# Side-chain swaps in an antibody Fv against a Halomonas helix-turn-helix protein

The target was a helix-turn-helix domain-containing protein from Halomonas.

Target sequence: MLNGSSVSDFVVKRQKELGLANADLANALGYSNHNVITMIRSGKTRLPLDKVRPMARVLDVDLAWLFRAVMSEYVPDTLAAIEQSLGAFTSQNERNLLEVWRHATDSSDPEITDELRKGFMSIMRLKEELAKP

Starting Fv, with each chain numbered sequentially: VH: DVQLQESGPSLVKPSQTLSLTCSVTGDSITRVAWSWIRKFPGNRLEYMGYVSYSGSTYYNPSLKSRISITRDTSKNQYYLDLNSVTTEDTATYYCANYLASYWGQGTLVTVSA VL: DIVLTQSPATLSVTPGNSVSLSCRASQSVGRALHWYQQKSHESPRLLIKYASTRASGIPSRFRGRGRGTRFRLSINSVETEDFGMYFCQQYLYDPETFGGGTKLEIK

This is the structural model for those sequences.
Amino acid sequence: MLNGSSVSDFVVKRQKELGLANADLANALGYSNHNVITMIRSGKTRLPLDKVRPMARVLDVDLAWLFRAVMSEYVPDTLAAIEQSLGAFTSQNERNLLEVWRHATDSSDPEITDELRKGFMSIMRLKEELAKP
Amino acid sequence: DVQLQESGPSLVKPSQTLSLTCSVTGDSITRVAWSWIRKFPGNRLEYMGYVSYSGSTYYNPSLKSRISITRDTSKNQYYLDLNSVTTEDTATYYCANYLASYWGQGTLVTVSA
Amino acid sequence: DIVLTQSPATLSVTPGNSVSLSCRASQSVGRALHWYQQKSHESPRLLIKYASTRASGIPSRFRGRGRGTRFRLSINSVETEDFGMYFCQQYLYDPETFGGGTKLEIK
Repeated sequence: MLNGSSVSDFVVKRQKELGLANADLANALGYSNHNVITMIRSGKTRLPLDKVRPMARVLDVDLAWLFRAVMSEYVPDTLAAIEQSLGAFTSQNERNLLEVWRHATDSSDPEITDELRKGFMSIMRLKEELAKP
Repeated sequence: DVQLQESGPSLVKPSQTLSLTCSVTGDSITRVAWSWIRKFPGNRLEYMGYVSYSGSTYYNPSLKSRISITRDTSKNQYYLDLNSVTTEDTATYYCANYLASYWGQGTLVTVSA
Repeated sequence: DIVLTQSPATLSVTPGNSVSLSCRASQSVGRALHWYQQKSHESPRLLIKYASTRASGIPSRFRGRGRGTRFRLSINSVETEDFGMYFCQQYLYDPETFGGGTKLEIK
């Protein structure tokens, strides 16, 4: 048994759970020939990336989750590069700081002015002074 | 709760058309697909076809062009027509939702002269 | 068409004992397989979805397993209400097809 993450397995299971026939999926994806649905279900053909959004809608599943599942199966190195790039910009402590920032600014996303930049630097200098033995 | 009920004649003569109605309560026939399934003497089940939520149909090739499944969304009913019947079409006919979690009670249709 | 072969055709069991029913597909159907129970003069009842998931209201003594071409339905500690016919059904390929059934009867 797969780890339950195969796109084909998910489509077959979710489609049946929702009571949707192959013709229903074909219509939702804009295919006139539902034989393409049979090929996707059996794993003989990949779900095209431009069809992920309508598939997520008709299967009533989170779009981001389905995109990630599809990319993980079809283009795992591309997914890894994207996630490494996004994660490379923030650490856990940086994310914790962003929570404090968002709370303090009521999520208004204010511009970082020179005064605000100097304020941050002053806070960091004060933090260093308080840490001196 | 969803309920399905088959109705129609219990006796049909050979060469005639077998026509059945499935009345659905508790759900809309435009939400999901709905099926016809039959059980022959000797406990063999055959999937006959469905009408999808969009109104498209699928028919088992074993029935070729003899079968038609239609619906009336205003009455929340869907229908089976099977043309040119023979004694081999004698069976208990069931309507069911496509998941097959709800079935009608079934109606025995006998084809004889 | 996918042929589903169920065995045995008849299975006699004393209530309280456990049984296992077999369904073999002529080619892989992945996990797209349901199990149904049908008692005399009743409509079929969905028992197991997607090879192993119990349908709503189905007791835990019913368990399904398998994938590909070989599937089993287990009934632990059979109760008198469990006697009747059991069918498997594949829905990966059209036309959907059913097995010939296994009759579970009292020994």

All structures and binding changes described here were predicted by a computational model rather than observed in experiments.

## 1. Light A32L

Light A32, in CDR-L1, only grazed target V12. Its swap to leucine was strongly disfavored by the calculation, and the starting design remained the current lead. No reliable binding geometry emerged, so crowding by the larger side chain was only a possible explanation.

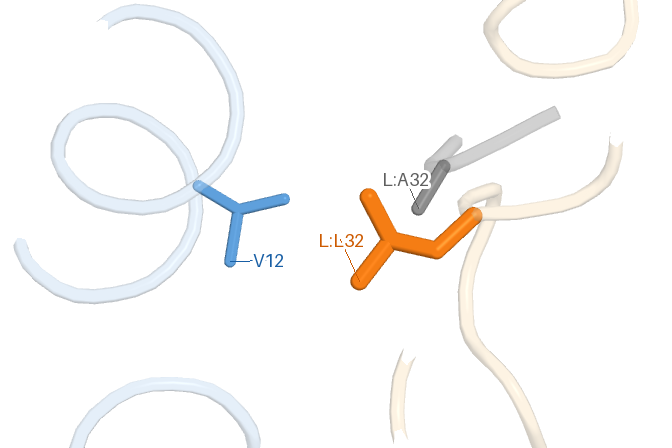
Light A32L beside target V12, with the old side chain in gray, the new in orange and target residues in blue. Only one of the repeated predictions is pictured each time, with dashes for its possible hydrogen bonds; the discussion ignores those that don't recur across predictions.

## 2. Light R31Y and Y91D

Light R31 had no persistent target contact, whereas light Y91, in CDR-L3, lay against target V12 and K16 and hydrogen-bonded through its backbone to target R41. With both swapped, predicted affinity decreased sharply. The complex could not be modelled with confidence. Replacing an aromatic ring with a carboxylate beside a valine was plausibly costly, but neither swap was tested alone.

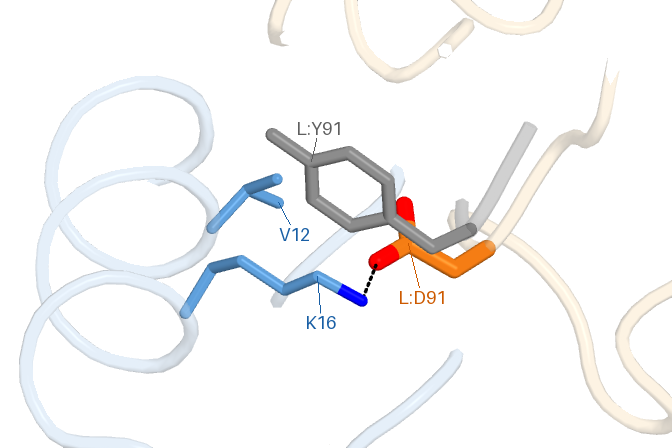
Light Y91D with target V12 and K16.

## 3. Heavy Y53S

Heavy Y53, in CDR-H2, rested against target D24 and made a backbone hydrogen bond to it. Predicted binding was improved by serine, and this variant became the current lead. Serine kept the backbone bond and added a side-chain bond to target D24, while heavy Y50 gained one to the backbone of target A23. The short side chain probably placed a hydroxyl where the carboxylate could use it.

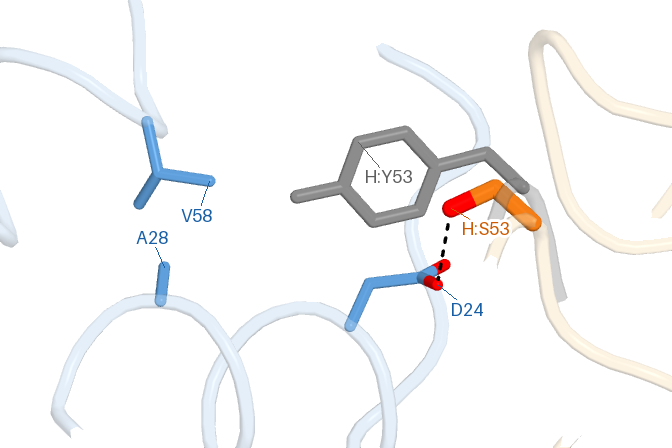
Heavy Y53S with target D24, A28 and V58.

## 4. Light H34W

Light H34, in CDR-L1, lay against target K16. Tryptophan here was expected to reduce affinity and was not kept. It still touched the lysine, and heavy L99 gained contact with target E17, but heavy Y50 lost its bond to target A23. The larger ring may have shifted the fit across both chains.

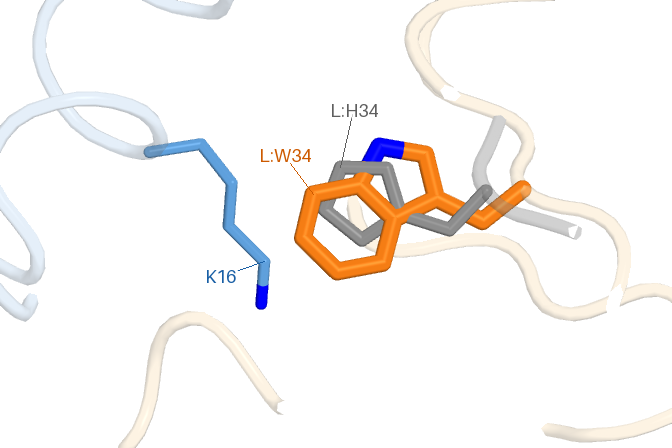
Light H34W with target K16.

## 5. Heavy A33I and L99I

Heavy A33, in CDR-H1, shared a backbone-to-backbone hydrogen bond with target G19, and heavy L99, in CDR-H3, touched target K16. Placing isoleucine at both sites greatly reduced predicted binding, and the pair was discarded.

Heavy I99 still touched the lysine. Heavy I33 contacted target G19, L20 and A21 but lacked the backbone bond. Heavy V32 also left target G19, and heavy Y50 and S53 each lost a hydrogen bond. Bulk at heavy position 33 may have pushed the target loop away, although the swaps were not separated.

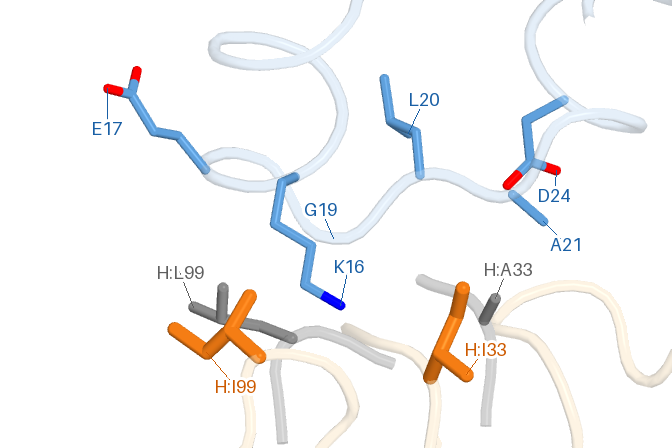
Heavy A33I and L99I with target K16, E17, G19, L20, A21 and D24.

## 6. Heavy Y50F

Heavy Y50, in CDR-H2, contacted target A21 and A23 and hydrogen-bonded to the latter's backbone. With phenylalanine, predicted binding was essentially unchanged, and the current lead stood. The ring still met target A21, but the hydrogen bond disappeared, as did the backbone bond from heavy S53 to target D24 and the contact of heavy Y98 with target A21. The hydroxyl appeared dispensable.

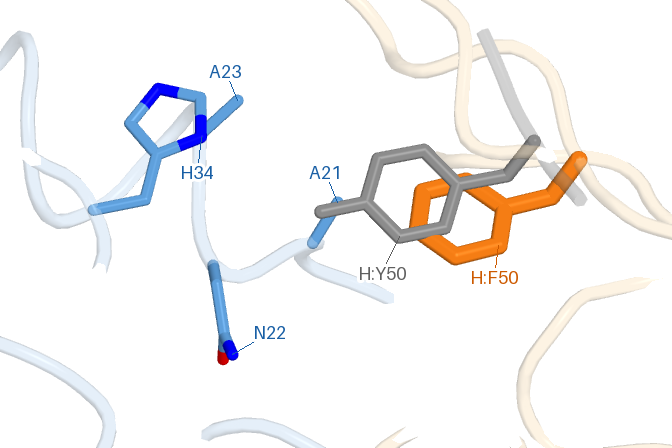
Heavy Y50F with target residues A21, N22, A23 and H34.

## 7. Light Y50R

Light Y50, in CDR-L2, hydrogen-bonded to the backbone of target D9 and leaned on target K13. Arginine caused a large decrease in predicted affinity and was rejected. It touched target K13 without making the hydrogen bond. Light H34 also lost contact with target K16, and heavy Y50 its bond to target A23. A positive charge near the lysines was probably unfavorable.

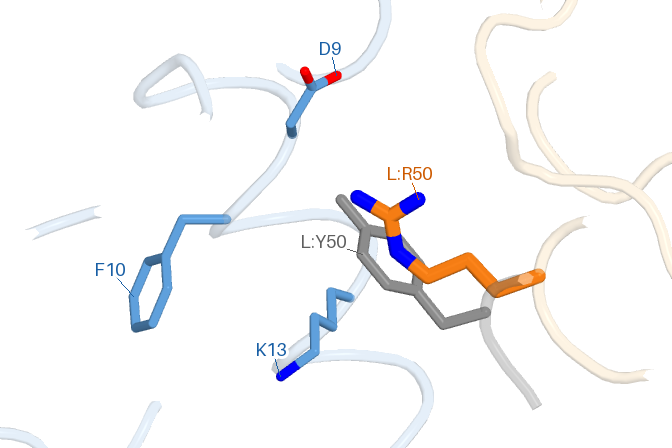
Light Y50R with target D9, F10 and K13.

## 8. Heavy S52D

In the current lead, heavy S52 of CDR-H2 made only glancing contact with target A23 and D24. The calculation strongly disfavored aspartate, so serine stayed. The variant yielded no dependable bound structure, though repulsion between the new carboxylate and target D24 was a reasonable suspicion.

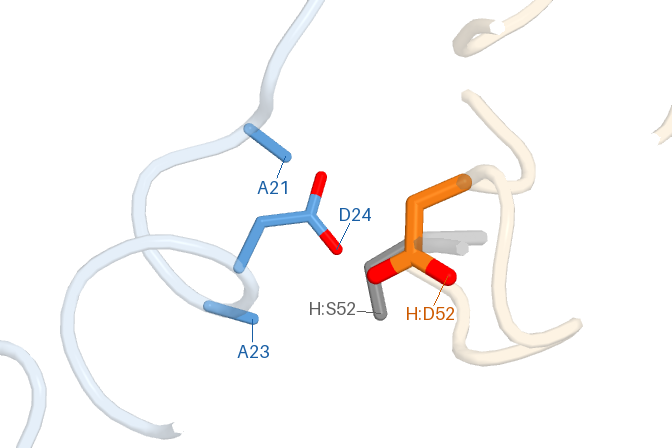
Heavy S52D with target A21, A23 and D24.

## 9. Heavy S54Q and light Y50G

Heavy S54, in CDR-H2, brushed target D24 and N27, while light Y50 engaged target D9 and K13. Swapping both left predicted binding about the same, and neither change was carried forward.

Heavy Q54 settled against target L20 and D24, whereas light G50 had no lasting contact. Heavy S52 and A33 gained packing along target G19 to A21, but heavy A33 and Y50 lost their hydrogen bonds and heavy V32 its contact. Gains and losses may have cancelled in the rearranged interface.

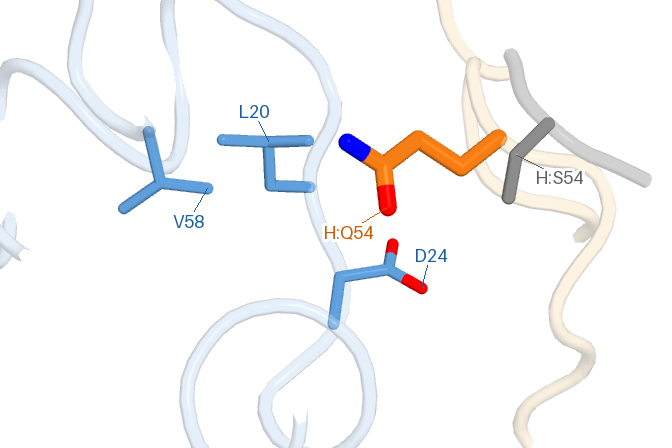
Heavy S54Q with target L20, D24 and V58, the old binder superimposed on the new pose.

## 10. Heavy Y50G

This swap removed the whole side chain of heavy Y50, which lay against target A21 and A23. Predicted affinity decreased, and tyrosine was retained. Glycine made no sustained contact with the target. Since phenylalanine had been tolerated, the useful feature was probably the ring covering the small nonpolar surface of target A21.

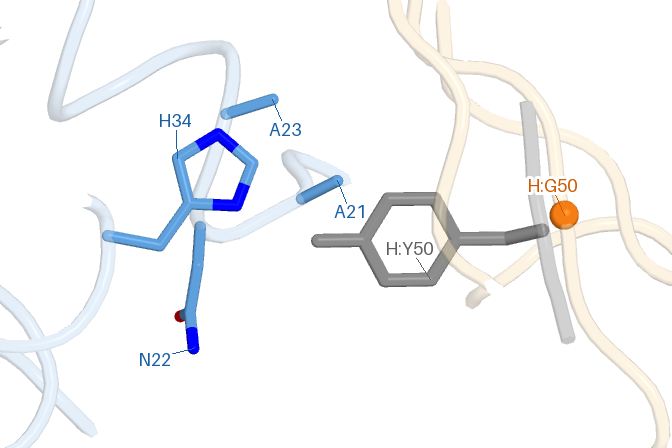
Heavy Y50G with target residues A21, N22, A23 and H34.

## 11. Heavy S53R

Heavy S53 hydrogen-bonded to target D24 through both backbone and side chain. Arginine was favored by the calculation and entered the current lead. It kept the backbone bond and lay against target L20 and D24, while the serine's side-chain bond and the bond from heavy Y50 to target A23 were lost. Reaching the leucine probably outweighed those losses. Positive charge may also have suited the aspartate, although no salt bridge was modelled.

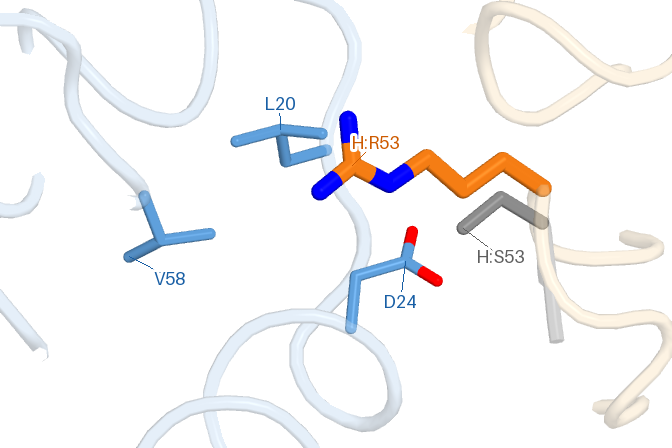
Heavy S53R with target L20, D24 and V58.

## 12. Heavy Y98R

Heavy Y98, in CDR-H3, spanned target K16, G19, L20 and A21, and its backbone hydrogen-bonded to the lysine. Predicted binding was reduced with arginine, which was not adopted. The backbone bond and contact with target G19 survived, but the remaining packing vanished and the new positive charge sat near target K16. Lost coverage and repulsion probably both contributed.

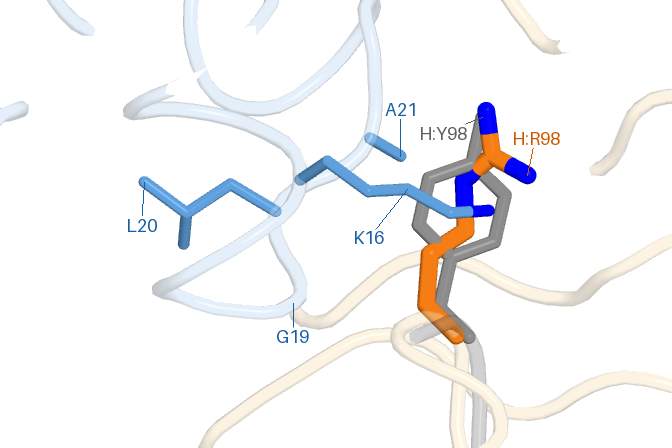
Heavy Y98R with target K16, G19, L20 and A21.

## 13. Heavy L99R

Heavy L99 rested against target K16. Its swap to arginine left predicted affinity roughly unchanged, and the current lead was kept. Arginine only skimmed target K16, E17 and G19. This suggested that the leucine contact was worth little and that a loosely placed charge could be accommodated here.

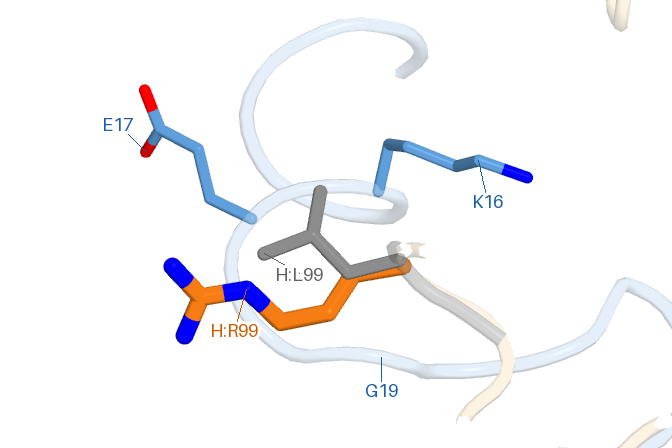
Heavy L99R with target K16, E17 and G19.

## 14. Light L92P

Light L92, in CDR-L3, contacted target V12 and R41 and made a backbone hydrogen bond to the arginine. Proline was expected to reduce affinity greatly and was set aside. It kept that bond and touched target L2 and V12, but no longer packed against target R41. Light Y50 lost its bond to target D9, and light Y93 its contact with target T38. Proline's constrained ring may have reshaped the loop and displaced its neighbors.

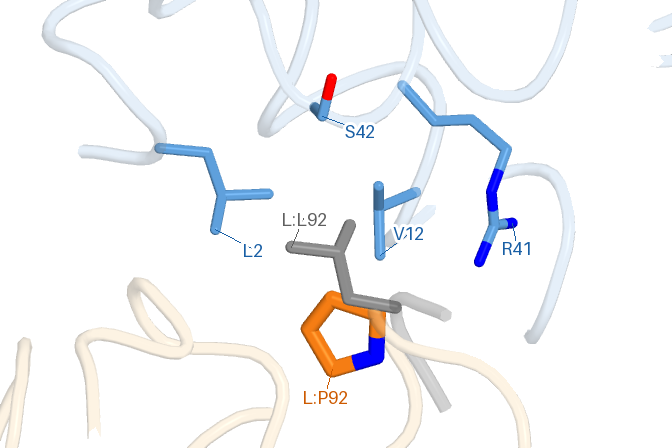
Light L92P with target L2, V12, R41 and S42.

## 15. Heavy L99A and light T53N

Heavy L99 touched target K16, while light T53, in CDR-L2, had no regular target partner. With alanine and asparagine in their respective places, predicted affinity increased, and both joined the current lead. Heavy A99 made only faint contact with target K16, E17 and G19, as did light N53 with target K13. These contacts did not explain the gain, and neither swap could be credited alone.

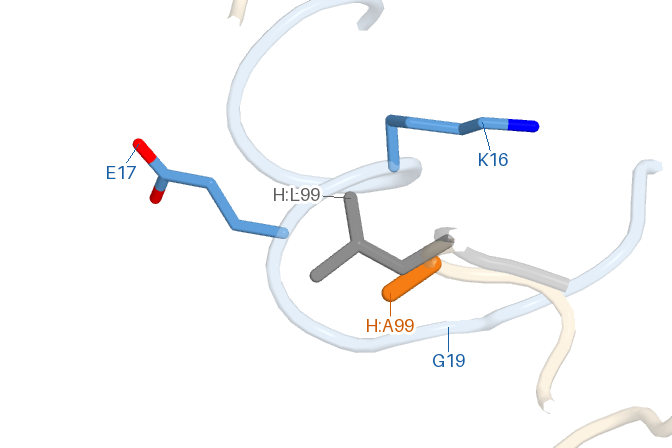
Heavy L99A with target K16, E17 and G19.

## 16. Light Y50Q

Light Y50 now lay against both target D9 and K13, still bonding to the aspartate's backbone. Glutamine was disfavored by the calculation, so tyrosine remained. Only the contact with target K13 persisted. Glutamine probably lacked the reach and flat surface to engage both residues, a loss that the accompanying heavy swap may have masked for glycine in variant 9.

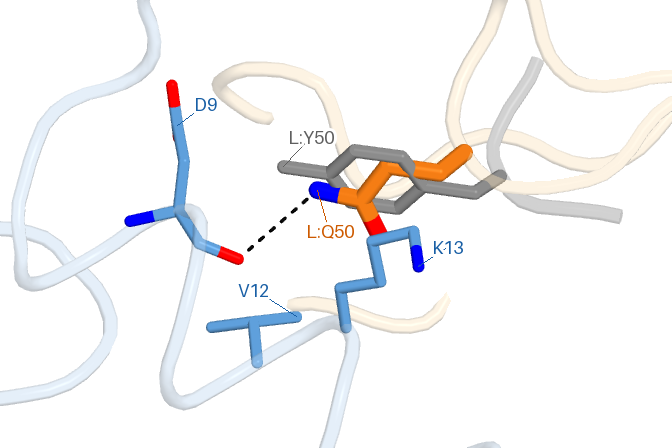
Light Y50Q with target D9, V12 and K13.

## 17. Heavy R53H

Heavy R53 contacted target L20 and D24, with a backbone hydrogen bond to the latter. Histidine reduced predicted binding and was not kept. It touched target D24 and made a side-chain hydrogen bond to it, but lost the backbone bond and the leucine contact. The new bond apparently could not replace those two interactions.

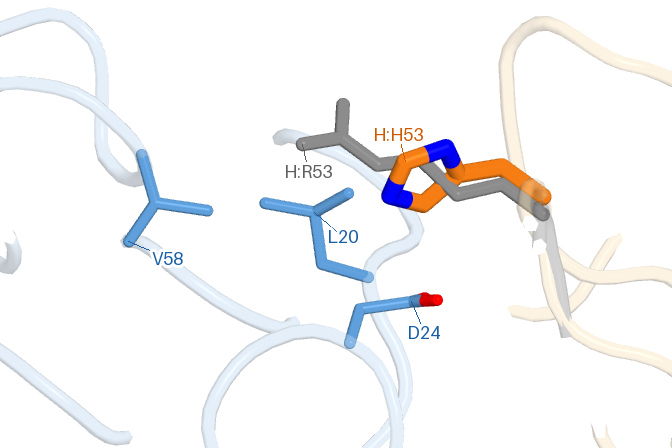
Heavy R53H with target L20, D24 and V58.

## The resulting design and the target's preferences

Variant 15 was the best overall, with predicted binding greatly improved over the start. It carried heavy Y53R, reached by way of serine, together with heavy L99A and light T53N.

Final Fv: VH: DVQLQESGPSLVKPSQTLSLTCSVTGDSITRVAWSWIRKFPGNRLEYMGYVSRSGSTYYNPSLKSRISITRDTSKNQYYLDLNSVTTEDTATYYCANYAASYWGQGTLVTVSA VL: DIVLTQSPATLSVTPGNSVSLSCRASQSVGRALHWYQQKSHESPRLLIKYASNRASGIPSRFRGRGRGTRFRLSINSVETEDFGMYFCQQYLYDPETFGGGTKLEIK

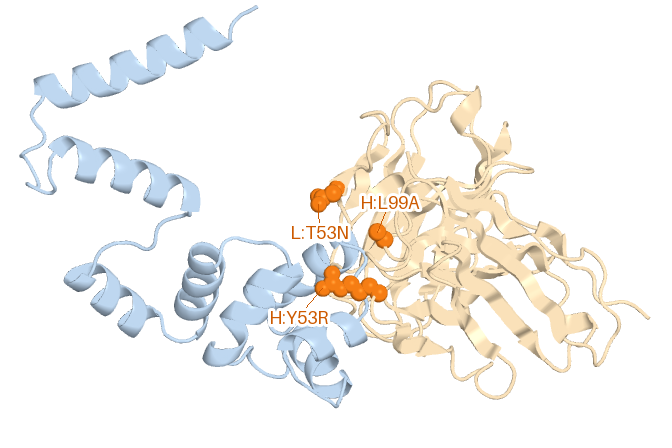
The final complex, with the target in pale blue, the binder in pale orange and side chains that differ from the start as orange spheres.

The modelled interface centered on target K16, which formed a salt bridge with light E96 and was surrounded by light H34, light Y91 and heavy Y98. The adjoining target loop, G19 to A21, met heavy V32, A33, Y50 and Y98. Here the predictions favored an aromatic ring at heavy 50, tyrosine over arginine at heavy 98 and histidine over tryptophan at light 34. Less directly, paired swaps supported a small residue at heavy 33 and tyrosine at light 91. Heavy 99 appeared permissive.

Beside target L20 and D24, the predictions favored serine over aspartate at heavy 52 and arginine at heavy 53, which combined long reach with a backbone hydrogen bond. On the light side, they favored tyrosine at position 50, against target D9 and K13, and leucine at 92, against target L2, V12 and R41. Light framework residue R67 also formed a salt bridge with target D9, although neither it nor light E96 was varied.

The predictions weighed against like charges near the target's own, as with arginine at light 50 or heavy 98 and aspartate at heavy 52. They also disfavored added bulk at light 32 or 34 and proline at light 92.